# Side-chain swaps in a minibinder against a bacterial thioredoxin-like protein

A cysteine on a loop, just ahead of a helix, marks the binding site on this bacterial thioredoxin-like fold domain-containing protein. Around it lie nonpolar side chains, further loops and several charged residues.

Target sequence: MKVEFFSAECKLCNSTLELLTSAFPDLPITVHRQSECVDGSCCRLAASYGVRAVPSLVVDGKIVLVGRPSPSDIKALANALGYGG

The starting design was a 93-residue minibinder that faced this site with its second and third helices.

Starting sequence: PSRLERIVERYIRKMYEEFEEVMRSIKGSSLSLDERLLLIYEVVFRLNAEFWEEIKDESLEEKRRAMKKYRRRAKRLMDEYEEKVEEEWRRQN

Modelled complex:
Amino acid sequence: MKVEFFSAECKLCNSTLELLTSAFPDLPITVHRQSECVDGSCCRLAASYGVRAVPSLVVDGKIVLVGRPSPSDIKALANALGYGG
Amino acid sequence: PSRLERIVERYIRKMYEEFEEVMRSIKGSSLSLDERLLLIYEVVFRLNAEFWEEIKDESLEEKRRAMKKYRRRAKRLMDEYEEKVEEEWRRQN
């Protein structure tokens, strides 16, 4: 399972990443920060998944969250990630 | 101003103009605060990608310098418009 987070280090991006890491502290998340994109590779990767906005969370190549999650979004994501235990 | 400085200025001006268009489109709309912010971030995301594409063939040293200037100015503008969006939303709600 590969979990990737796309960010431009915006207010919503930073708060969303904090929410995700707080809700799923043991979940490895690959963070793609647009400002750290050396050759545009993260922009091309985002495009390949259909990502058009930040923040976005992608799990196994599928967009599962766009924007800041509500508590119900976190519950739905937990079920999708197998954190239901 | 250098060629890269002119490109930075052009993209920052373009960002400002597109942010102003977003402000006009969200005024009086039923969009939530987060939906309004996402429109700002769509502009940022796209213009950052376009800026990278335009400077891609420059030397690493020049790209690093241009990116530093662009990032600082884009961040400042994004922060400014985040505040404008929040203020307009509070005024309506």

Every structure and outcome here reflects a computed prediction of the interface, and none was measured in a laboratory. Each trial applied one or two swaps to the template, meaning the best design up to that point, and was ranked against it.

## 1. Asp34Val

Swapping Asp34 for valine on the binder's second helix made predicted affinity fall. The aspartate had formed a salt bridge with target Arg68, which an uncharged valine cannot do. That loss is a plausible cause, although the variant could not be placed reliably on the target. The starting design remained the template.

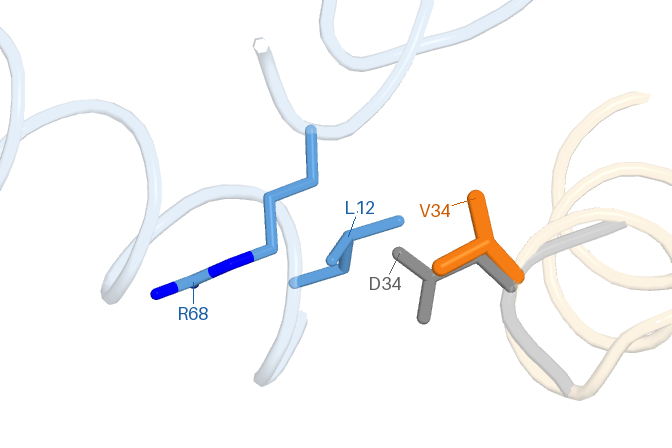
Asp34Val near target Leu12 and Arg68, with the old side chain in gray, the new one in orange and target residues in blue. Throughout, dashed lines are the polar contacts of just the one model drawn; the text follows the consensus of the predictions, so the two can differ.

## 2. Phe45Gly and Arg71Gln

With Phe45Gly on the second helix and Arg71Gln on the third, predicted affinity fell steeply. Binder Phe45 had rested among target Gln34, Ala46, Val51, Arg52 and Val54, while binder Arg71 lay against target Ser35. Glycine removes the ring and tends to destabilize helices, but no dependable pose emerged, and the two effects could not be separated. Neither swap was kept.

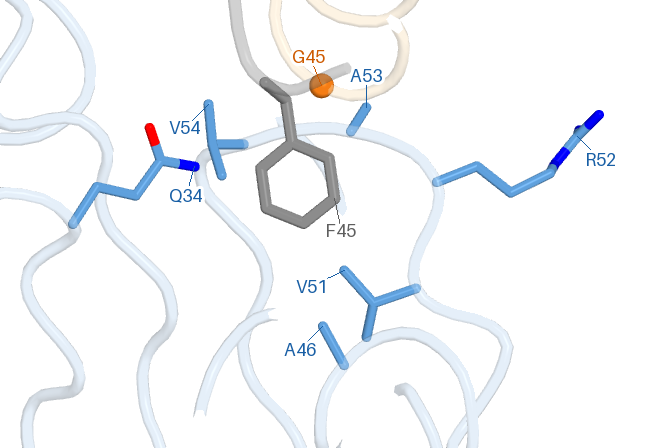
Phe45Gly with target Gln34, Ala46 and Val51 through Val54.

## 3. Met67Phe

The third-helix swap Met67Phe produced a large rise in predicted affinity. Methionine had made no persistent target contact, and phenylalanine only grazed target Gln34, so direct contact explains little.

Elsewhere, binder Leu60 reached target Asp39, and binder Arg71 gained a salt bridge with target Glu9 and a hydrogen bond to the backbone of target Ala8. Binder Asn48 and Trp52 lost their packing against target Gln34 and Cys37, respectively. The larger ring may have changed how the third helix sat on the target. This variant became the template.

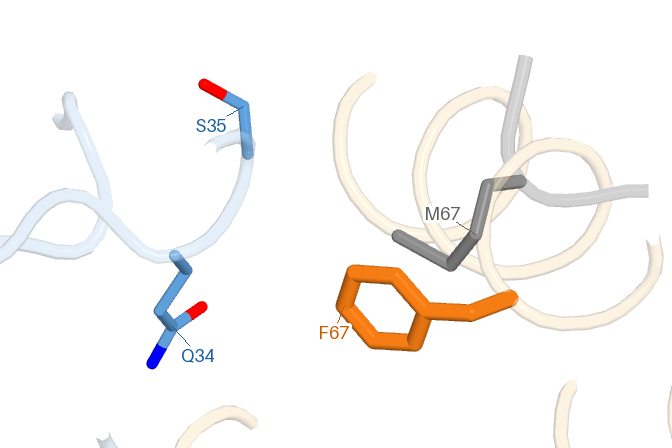
Met67Phe beside target Gln34 and Ser35.

## 4. Trp52Phe

Predicted affinity fell sharply with Trp52Phe, on the second helix. Tryptophan had covered target Asp39 and Gly40, whereas the smaller ring met target Val38, Gly40 and Cys43. Target Asp39 also lost its contact with binder Leu60 and its salt bridge with binder Lys63, and binder Arg71 lost its hydrogen bond to target Ala8. In this setting, tryptophan seemed to help hold the binder against the Asp39 loop, and it stayed.

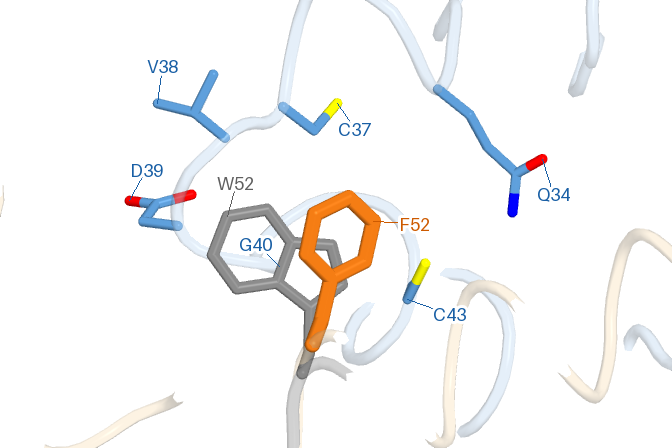
Trp52Phe with target Gln34, Cys37 through Gly40, and Cys43.

## 5. Glu82Lys

Glu82Lys reversed a charge on the third helix, and predicted affinity fell by a wide margin. The glutamate had lain against target Lys11 and hydrogen-bonded to its backbone. A lysine side chain cannot accept that bond and would bring like charges together. This explanation is an inference, since the variant's position on the target was uncertain. The template kept Glu82.

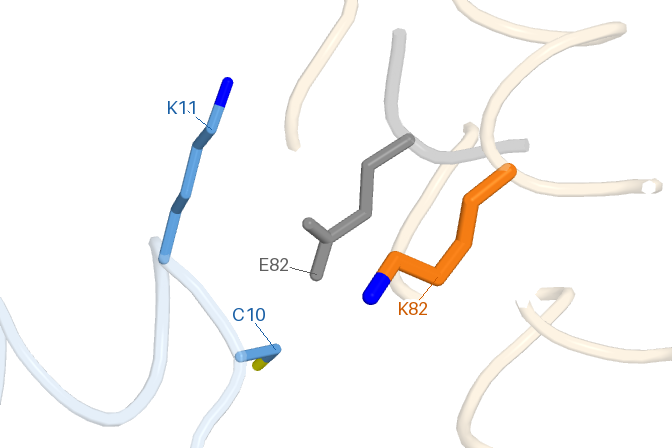
Glu82Lys near target Cys10 and Lys11.

## 6. Trp52Tyr

Under Trp52Tyr, predicted affinity fell, though less than it had with phenylalanine. Tyrosine touched target Gly40 and Cys43 but gave up tryptophan's contact with Asp39. Binder Leu60 and Lys63 again parted from that aspartate, and binder Arg71 moved its hydrogen bond from the backbone of target Ala8 to that of Ser35. The repeated pattern pointed to the value of engaging target Asp39. The swap was discarded.

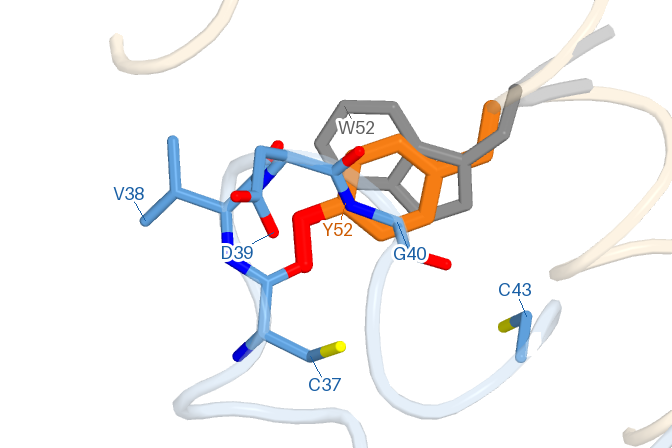
Trp52Tyr against target Cys37 through Gly40, and Cys43.

## 7. Tyr41Asp and Trp52Phe

Combining Tyr41Asp with Trp52Phe, both on the second helix, brought a large fall in predicted affinity. Binder Tyr41 had spanned target Cys10, Leu12 and Val54; aspartate missed Leu12 and set a charge against a largely nonpolar patch. The contacts with target Asp39 disappeared as well. Because Trp52Phe alone had already been very costly, the aspartate's share was unclear. The template was unchanged.

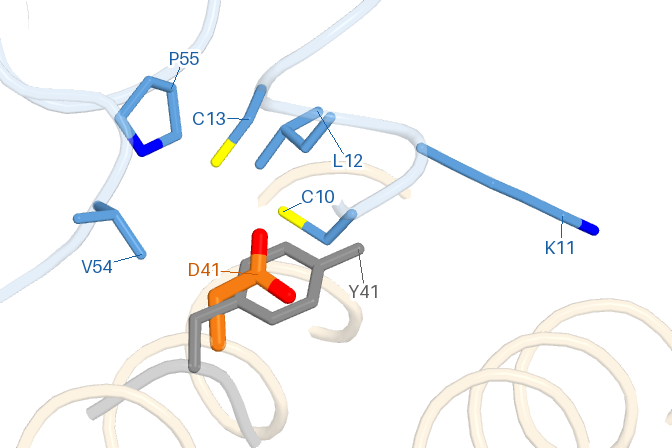
Tyr41Asp with target Cys10 through Cys13, Val54 and Pro55.

## 8. Asp34Gly

Predicted affinity fell heavily after Asp34Gly. The salt bridge with target Arg68 vanished, and glycine made no lasting contact in its place. Binder Leu38 shifted from target Leu12 and Gly67 to Ala53 and Val66, while binder Ala49 left target Cys43. Together with the valine result, this suggested that the aspartate anchored this end of the second helix, with glycine's flexibility perhaps adding to the cost. Asp34 was retained.

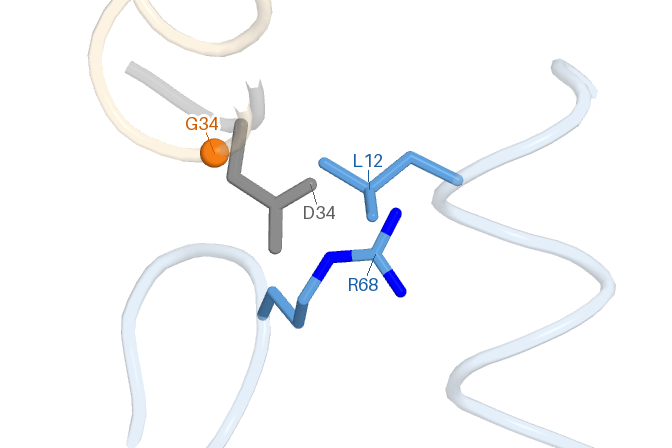
Asp34Gly near target Leu12 and Arg68.

## 9. Tyr41Val

Tyr41Val, tried alone, made predicted affinity fall far below the template's. Valine kept the contact with target Val54 but did not reach Cys10 or Leu12. Binder Leu38 also lost target Leu12 and Gly67, and binder Ala49 lost target Cys43. Nonpolar character alone was apparently insufficient, and the patch probably needed the length and broad face of the ring. Tyr41 stayed.

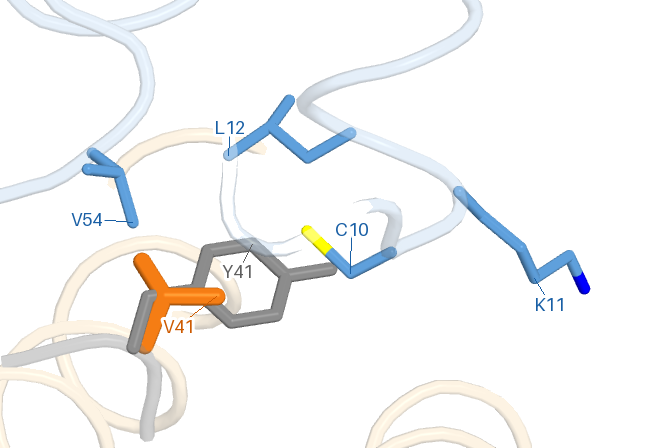
Tyr41Val with target Cys10, Lys11, Leu12 and Val54.

## 10. Trp89Phe

Trp89Phe, near the end of the third helix, left predicted affinity about level. Neither ring made sustained contact with the target, which fits a position outside the interface. The swap was not carried forward.

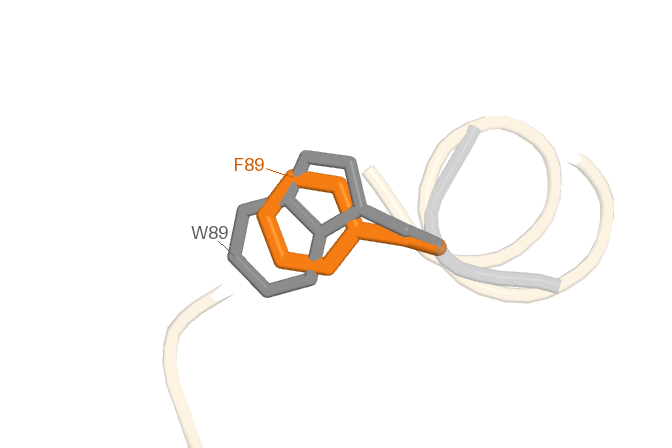
Trp89Phe, with no target residue close enough to be drawn.

## 11. Phe45Met and Trp52Phe

When Phe45Met was paired with Trp52Phe, predicted affinity rose. Methionine kept the old ring's contacts with target Val51, Arg52 and Ala53 and exchanged Ala46 for Val54. Binder Phe52 held target Asp39 and Gly40, as tryptophan had, and added Cys43.

Trp52Phe alone had fared badly on this same template, so methionine changed the outcome. Its flexible chain may have let the helix settle with the smaller ring still against target Asp39. Phe45Met was never tried alone, leaving open whether Phe52 helped or was merely tolerated. Both swaps entered the template.

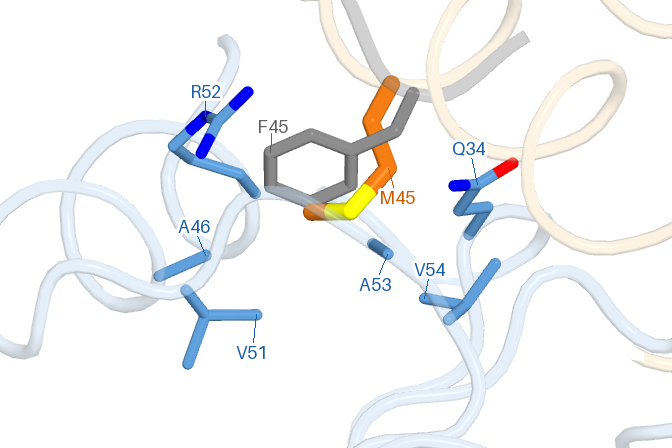
Phe45Met among target Gln34, Ala46 and Val51 through Val54.

## 12. Glu86Trp

A fall in predicted affinity followed Glu86Trp on the third helix. Glutamate had formed a salt bridge with target Lys11, and tryptophan found no stable partner on the target. As at binder position 82, an acid appeared to suit the surroundings of this lysine. The template kept Glu86.

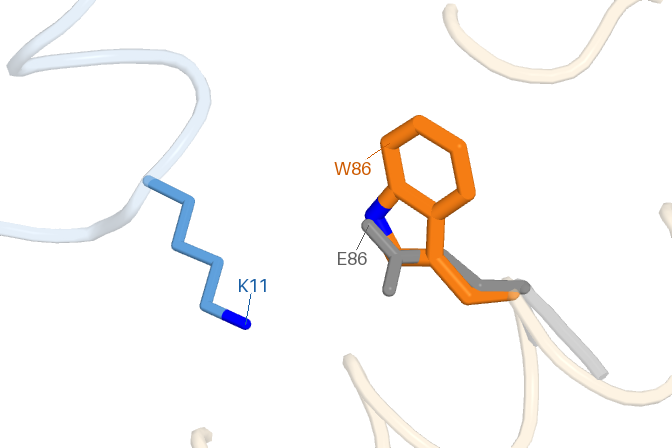
Glu86Trp near target Lys11.

## 13. Arg71Trp

With Arg71Trp on the third helix, predicted affinity rose. Arginine's salt bridge with target Glu9 and hydrogen bond to the backbone of target Ala8 gave way to a ring lying across target Ala8, Gln34 and Ser35. Binder Met45 and Phe67 both gained contact with target Gln34, although Met45 left target Val51 and Arg52. Covering these loops may have been worth more than polar bonds that compete with water. The variant became the template.

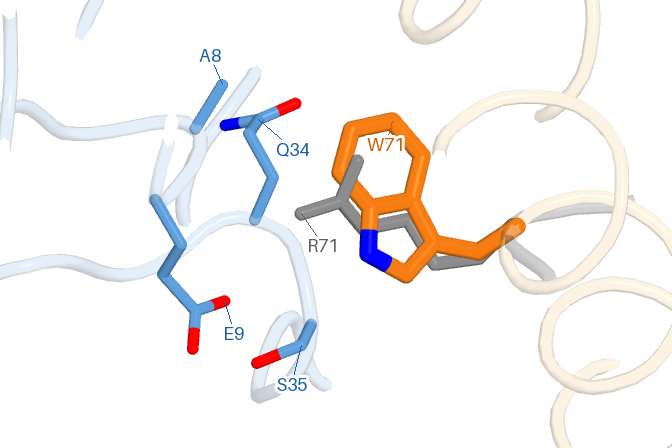
Arg71Trp with target Ala8, Glu9, Gln34 and Ser35.

## 14. Glu42Arg and Met45Ile

Predicted affinity held roughly steady with Glu42Arg and Met45Ile, both on the second helix. Binder position 42 touched target Ala53 with either charge. Isoleucine preserved methionine's contacts with target Gln34, Ala53 and Val54 and added Arg52. Both swaps seemed tolerable, though opposing effects could have cancelled, and neither was adopted.

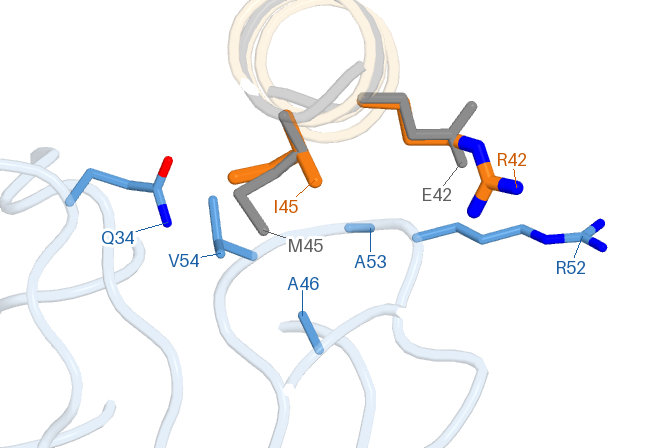
Met45Ile and Glu42Arg with target Gln34, Ala46, Arg52, Ala53 and Val54.

## 15. Asp34Glu and Met45Tyr

Asp34Glu and Met45Tyr together caused a steep fall in predicted affinity. The longer acid touched target Arg68 and hydrogen-bonded to its backbone, but lacked aspartate's salt bridge and its contact with target Leu12. Tyrosine kept target Gln34 and Val54 while trading Ala53 for Ala46 and Arg52. Binder Leu37, Met78 and Glu86 lost packing against target Leu12, Ala8 and Lys11, respectively. Either the added length or the rigid ring could have shifted the binder, and the pair was dropped.

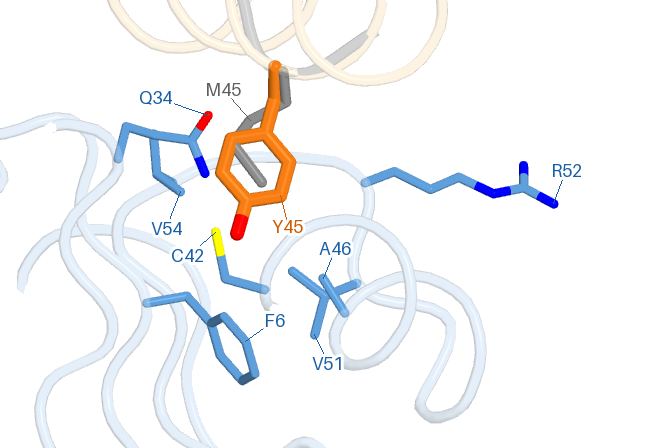
Met45Tyr with target Phe6, Gln34, Cys42, Ala46, Val51, Arg52 and Val54.

## 16. Ala49Tyr

The second-helix swap Ala49Tyr left predicted affinity essentially unchanged. Alanine had touched target Cys43, and tyrosine extended the contact to target Arg44 and Ala47. The contacts did not explain why the wider footprint brought no gain. The template kept alanine.

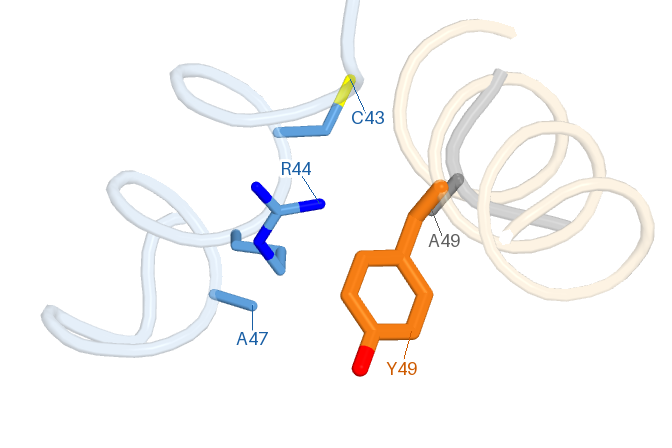
Ala49Tyr beside target Cys43, Arg44 and Ala47.

## 17. Phe52Tyr

After Phe52Tyr, predicted affinity stayed about where it was. Tyrosine retained target Asp39, Gly40 and Cys43 but lost Cys37, and binder Phe67 drew away from target Gln34. Unlike in trial 6, the tyrosine still reached target Asp39, which may be why it was tolerated here. The template kept Phe52.

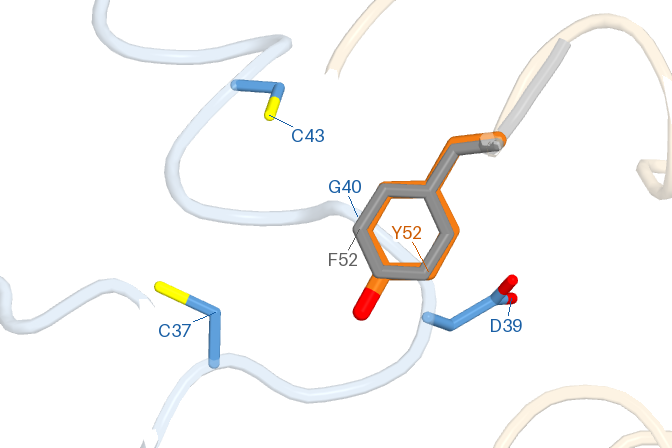
Phe52Tyr against target Cys37, Asp39, Gly40 and Cys43.

## The final design

The best design overall was the template from trial 13, carrying Phe45Met, Trp52Phe, Met67Phe and Arg71Trp. Its predicted affinity was far above that of the start, and its interface was modelled with confidence.

Final sequence: PSRLERIVERYIRKMYEEFEEVMRSIKGSSLSLDERLLLIYEVVMRLNAEFFEEIKDESLEEKRRAFKKYWRRAKRLMDEYEEKVEEEWRRQN

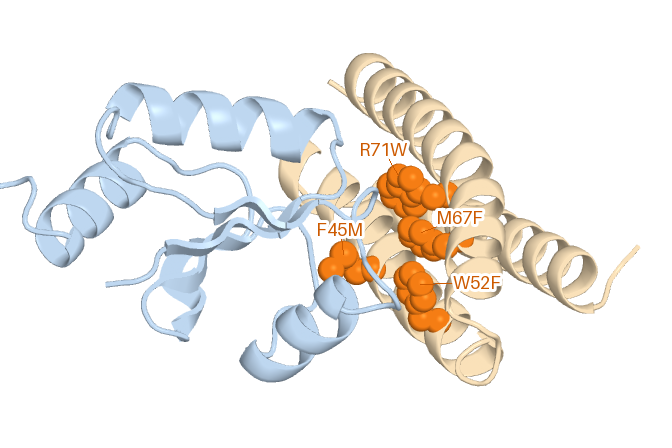
The whole final complex, with the target in pale blue, the binder in pale orange and the side chains that differ from the start as orange spheres.

## What this target wants from a binder

The predictions favored a largely nonpolar center on the binder's second helix. That meant tyrosine at position 41 to span target Cys10, Leu12 and Val54, and methionine at 45 against target Gln34, Ala53 and Val54, with isoleucine a possible alternative. Binder position 52 did best with an aromatic ring that stayed on target Asp39, near the salt bridge from binder Lys63. Which ring served appeared to depend on position 45, so the two are best varied together.

On the third helix, the predictions favored phenylalanine at 67 and tryptophan at 71, both beside target Gln34. They also favored acids facing the target's basic residues: binder Asp34 for target Arg68, and binder Glu82 and Glu86 for target Lys11. Binder positions 49 and 89 were indifferent to the swaps tried.

The changes to avoid, by these predictions, were removing or reversing those acidic charges, shortening binder Tyr41, and losing contact with target Asp39. Glycine or tyrosine at binder position 45, glutamate at 34 and glutamine at 71 also warrant caution, although each was tried only alongside another swap.